# Side-chain replacements in a minibinder against serine/threonine-protein kinase B

The target is serine/threonine-protein kinase B from Enterobacterales.

Target sequence: MRSANLANCLLDGADFKDALLMNANFLSSSLMNVDMRNARLSGAYFSGSNIEGSNFSGADFFDANFDKTNLKGANLNGTRIETASFTDAIYDKDTVWPVGFSPENKGARIVL

Starting minibinder sequence: ESEMEILAAEVNYLMATKTGTRLDNKALKALLKFYELDDKVEKGEATEKDKKAWVKNAKEALAVIKAN

All structures here are predicted, and every statement about binding is computed from them rather than measured.

## The helices facing the target's N-terminal segment

The first mutant changes Ala16 to Pro in helix 1 of the binder. It is expected to be a weaker binder than the starting design, which remains the template, the best design so far on which each mutant is built. Ala16 only grazes target Asn5, whereas proline rests against it, and binder Tyr35 and Glu42 gain contacts with target Arg2. Proline lacks the amide hydrogen that a helix uses for hydrogen bonding, so disturbance of helix 1 may outweigh these gains.

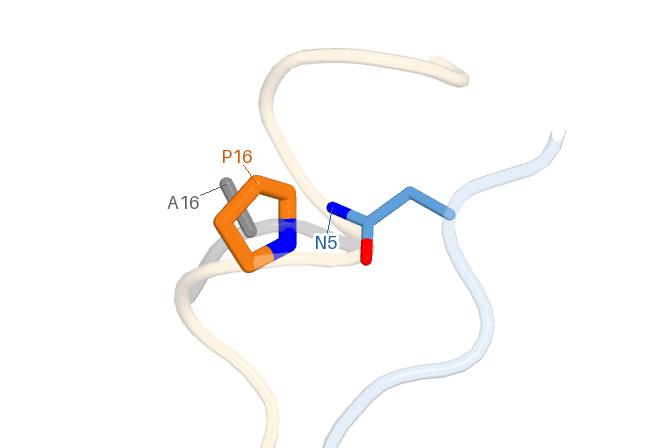
Ala16 to Pro beside target Asn5, with the old side chain in gray, the new one in orange and the target in blue. These views use one predicted model apiece and draw its polar contacts as dashes; the discussion ignores those that don't recur across predictions.

Changing Tyr35 to Gln, in helix 2, is expected to give a much weaker binder. The tyrosine lies against target Ser3 and Ala4 and hydrogen-bonds to the backbone of Asn5. With glutamine, the binder can no longer be placed reliably on the target. Glutamine can form hydrogen bonds, but probably lacks the reach and flat surface needed here.

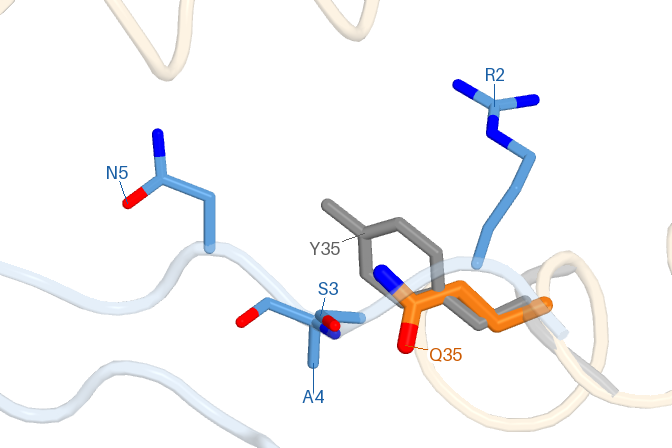
Tyr35 to Gln, with target Arg2, Ser3, Ala4 and Asn5.

With Tyr35 to Met, the prediction is again a much weaker binder, and no dependable arrangement of the complex emerges. Methionine is hydrophobic but has neither ring nor hydroxyl, which suggests that nonpolar bulk alone cannot stand in for the tyrosine.

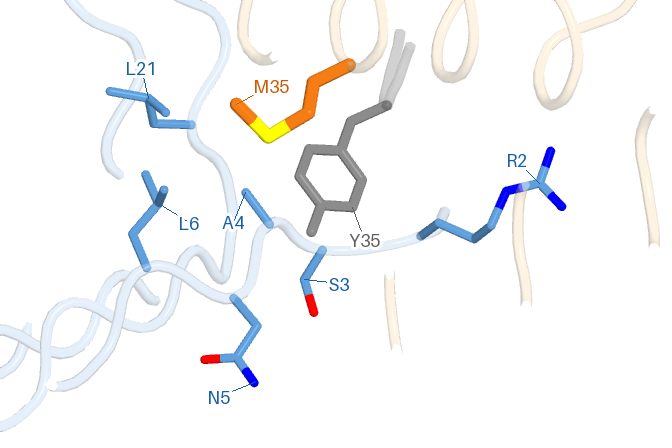
Tyr35 to Met, with target Arg2 through Leu6 and Leu21.

One turn further along helix 2, Asp39 to Ile is expected to make a weaker binder. The aspartate touches target Met1, while isoleucine finds no lasting partner. Binder Glu36 gains contact with target Leu20, but binder Thr19 loses target Asn8. A branched, nonpolar side chain may be a poor match for this polar end of the target.

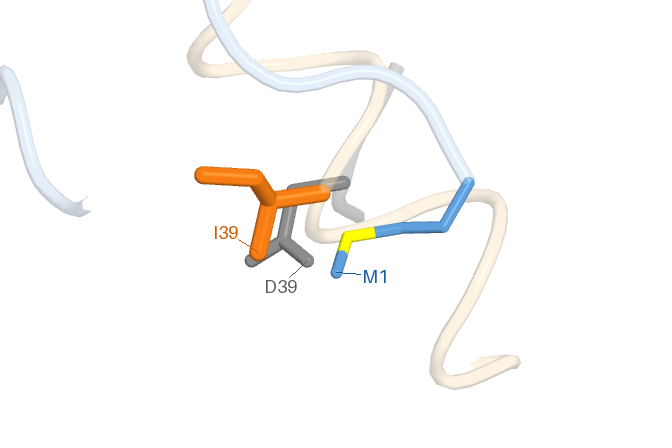
Asp39 to Ile, with target Met1.

A weaker binder is also predicted for Glu42 to Pro, in the same helix. The glutamate lies against target Met1 and hydrogen-bonds to its backbone. Proline keeps neither interaction, and binder Met15 loses its contact with target Leu6. Both the lost contacts and strain in the helix could contribute.

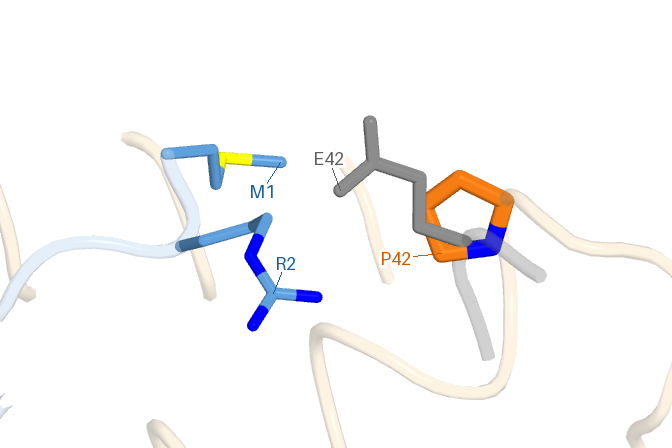
Glu42 to Pro, with target Met1 and Arg2.

## The binder loop and the start of helix 2

The mutant carrying Thr21 to Ile, in the loop between helices 1 and 2, is expected to be a much stronger binder and becomes the template. Both residues make the same main-chain hydrogen bond with the backbone of target Leu10, and elsewhere binder Glu42 stops resting on target Met1. These contacts do not explain the gain. One possibility is that isoleucine, branched like threonine, preserves the loop's shape while adding nonpolar surface near target Cys9.

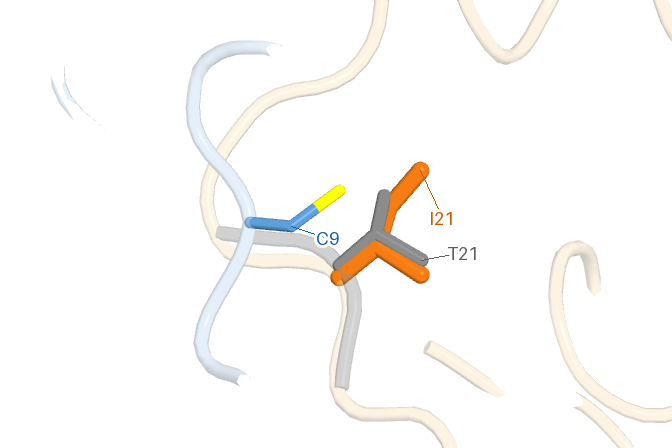
Thr21 to Ile, with target Cys9.

On the Ile21 template, Asn25 to Tyr is expected to yield a much weaker binder. Asn25, at the start of helix 2, hydrogen-bonds to the backbone of target Asp15, which the tyrosine merely brushes. A new hydrogen bond from binder Glu42 to the backbone of target Arg2 does not compensate. The short amide probably fits a spacing that the long aromatic side chain cannot.

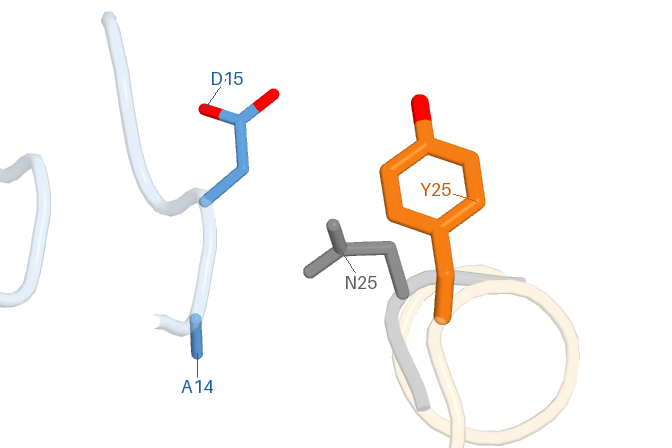
Asn25 to Tyr, with target Ala14 and Asp15.

## The target-facing side of helix 2

Glu36 to Asn is predicted to produce a much weaker binder. Glu36 has no persistent contact with the target, and asparagine only skims target Leu20. Binder Tyr35 and Asp38 even gain packing against target Ser3 and Arg2, respectively, so the contacts leave the loss unexplained. The lower helix propensity of asparagine, or the removal of a negative charge, may be responsible.

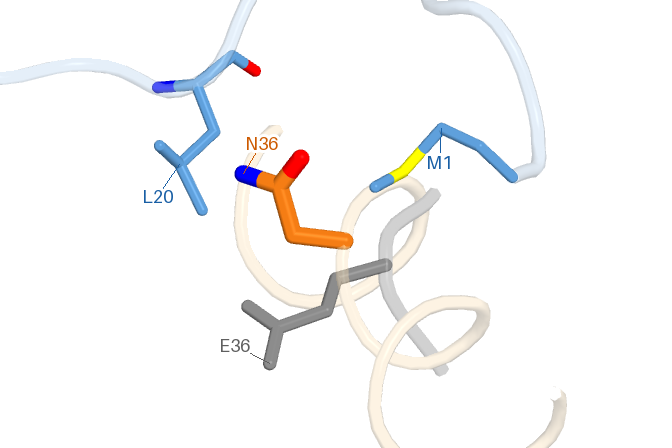
Glu36 to Asn, with target Met1 and Leu20.

The Leu31 to Lys mutant is likewise expected to be a much weaker binder. Leu31 makes only glancing contact with target Leu6, yet with lysine the binder's position on the target becomes uncertain. The leucine may support the fold or a nonpolar patch beside the interface, where a charge would be costly to bury.

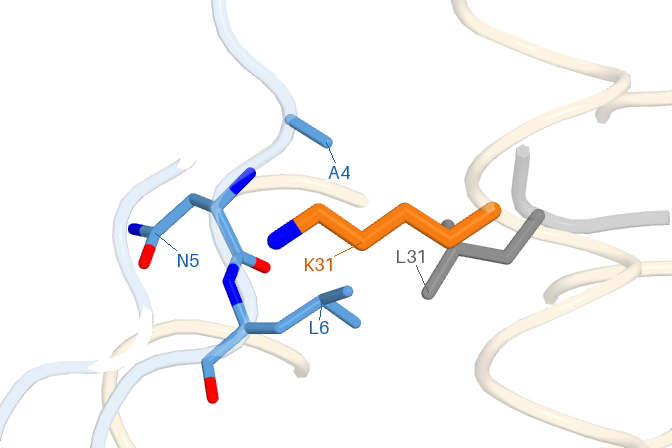
Leu31 to Lys, with the mutant laid onto the template's pose beside target Ala4, Asn5 and Leu6.

For Tyr35 to Phe, the expectation is a much weaker binder. The ring still sits against target Ala4, but the hydrogen bond to the backbone of target Asn5 disappears with the hydroxyl. A salt bridge gained between binder Lys29 and target Asp15 does not make up for it. Together with the glutamine and methionine mutants, this suggests that position 35 needs both the ring and the hydroxyl it holds in place.

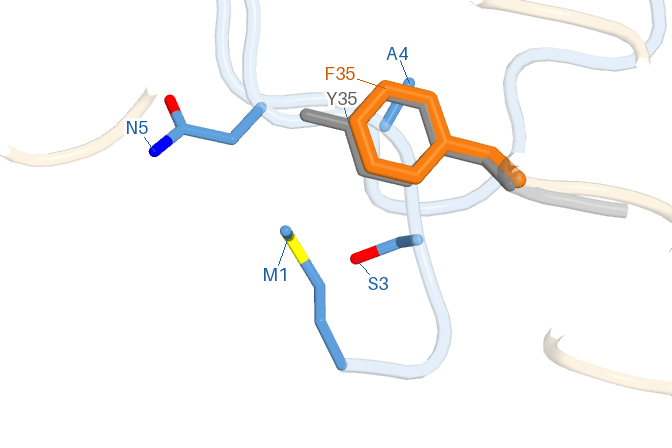
Tyr35 to Phe, with target Met1, Ser3, Ala4 and Asn5.

Changing Glu42 to Tyr is expected to give a stronger binder, and the replacement joins Ile21 in the template. In the preceding template, Glu42 forms a salt bridge with target Arg2. Tyrosine instead lies against that arginine, and binder Tyr35 regains contact with target Ser3. Aromatic rings pair well with the flat, charged end of arginine, and such packing may be worth more than an exposed salt bridge.

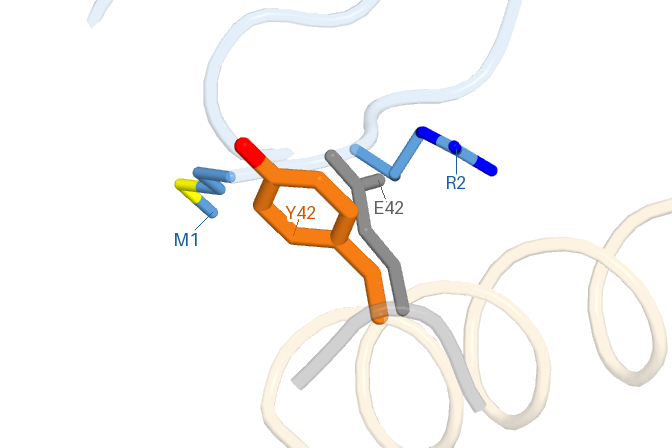
Glu42 to Tyr, with target Met1 and Arg2.

Against this template, the Asp39 to Trp mutant is expected to be a weaker binder. Asp39 now touches target Met1 and Arg2 and hydrogen-bonds to the Arg2 backbone. Tryptophan retains only the Met1 contact, so its larger surface apparently does not repay the lost polar interaction.

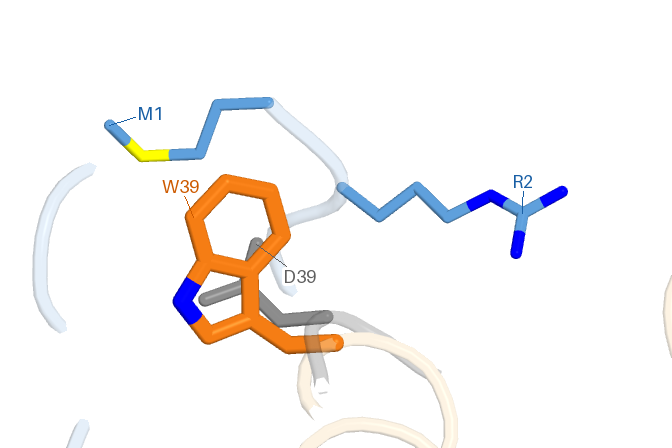
Asp39 to Trp, with target Met1 and Arg2.

Asp39 to Glu also gives a weaker predicted binder. Glutamate keeps the charge and the hydrogen bond to the backbone of target Arg2, but loses the packing against Met1 and Arg2. Taken with isoleucine and tryptophan, this suggests that aspartate suits the site by being both short and polar.

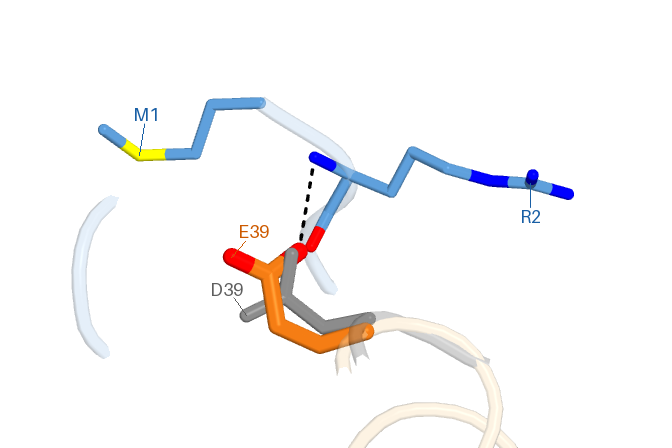
Asp39 to Glu, with target Met1 and Arg2.

## The patch around target Leu6 and Leu11

In helix 1, Met15 to His is expected to make a much weaker binder. Methionine rests on target Leu6, and histidine keeps that contact while adding a hydrogen bond to the backbone of target Asn5. The contacts therefore do not account for the result. A rigid, polar ring may be harder to bury here than a flexible, nonpolar chain, even with an added hydrogen bond.

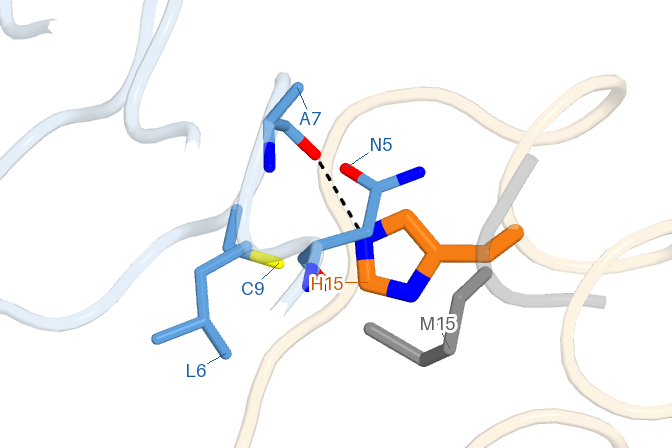
Met15 to His, with target Asn5, Leu6, Ala7 and Cys9.

A weaker binder is expected from Leu23 to Phe, in the binder loop. Both side chains lie against target Leu11, so no change of partner explains the difference. The larger, flatter ring perhaps fits this spot less well than leucine.

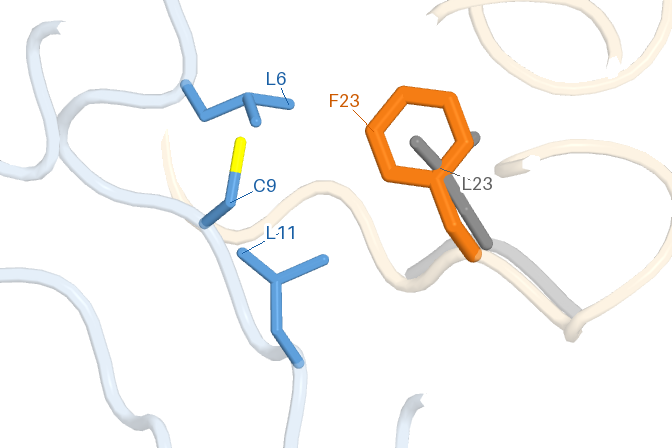
Leu23 to Phe, with target Leu6, Cys9 and Leu11.

## The edge at target Arg2 and the supporting helix 3

The Tyr42 to Phe mutant is expected to bind about as well as the template, which keeps its tyrosine. Either ring lies against target Arg2. The hydroxyl thus appears dispensable at position 42, in contrast to position 35, where it bonds to the target backbone.

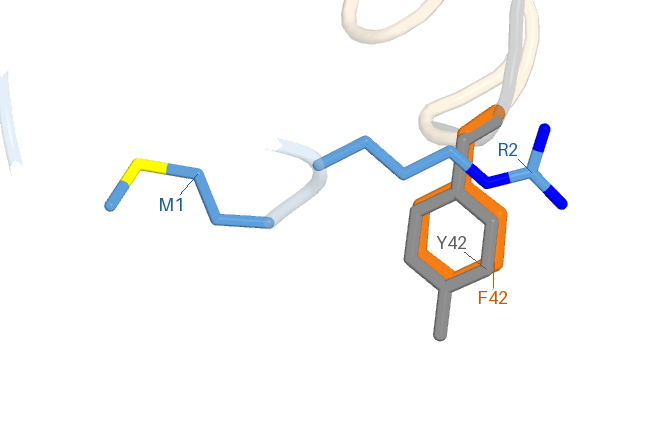
Tyr42 to Phe, with target Met1 and Arg2.

Trp54 to Leu, in helix 3, is expected to give a stronger binder and is carried forward. Neither residue makes sustained contact with the target, and binder Met15 loses its packing against target Leu6, so the interface offers no explanation. Leucine may act indirectly, by altering how the binder's helices settle together.

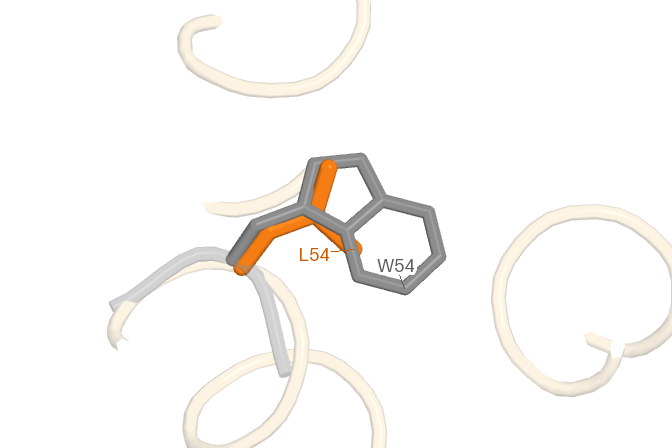
Trp54 to Leu, with no target residue near enough to be drawn.

## The interface as a whole

The best design overall combines Thr21 to Ile, Glu42 to Tyr and Trp54 to Leu. It is expected to be a much stronger binder than the starting design, and its interface is predicted with confidence.

Final sequence: ESEMEILAAEVNYLMATKTGIRLDNKALKALLKFYELDDKVYKGEATEKDKKALVKNAKEALAVIKAN

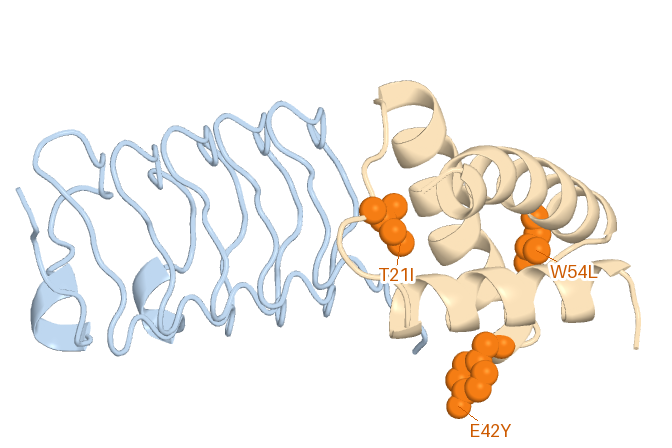
The final complex, with the target in pale blue, the binder in pale orange and the replaced side chains Ile21, Tyr42 and Leu54 as orange spheres.

The predictions favor a binder that engages the target's N-terminal loops with a loop and a helix. In the binder loop, Gly20 and Ile21 pair their backbones with target Asn8 and Leu10, while Thr19, Arg22 and Leu23 cover target Asn8, Leu10 and Leu11. Isoleucine is preferred to threonine at position 21, and leucine to phenylalanine at 23.

Along helix 2, the favored design sets Leu28 and Leu32 against target Phe16 and reaches the target backbone with closely sized polar groups: Asn25 to target Asp15, Tyr35 to target Asn5 and Asp39 to target Arg2. That arginine also takes a salt bridge from binder Asp38 and packing from an aromatic ring at 42, either tyrosine or phenylalanine.

The predictions disfavor proline at helical positions 16 and 42, loss of the Tyr35 hydroxyl, and larger side chains at 25 and 39. They also prefer methionine to histidine at 15, leucine to lysine at 31, glutamate to asparagine at 36 and leucine to tryptophan at 54, so positions with little or no direct contact should not be assumed free to vary.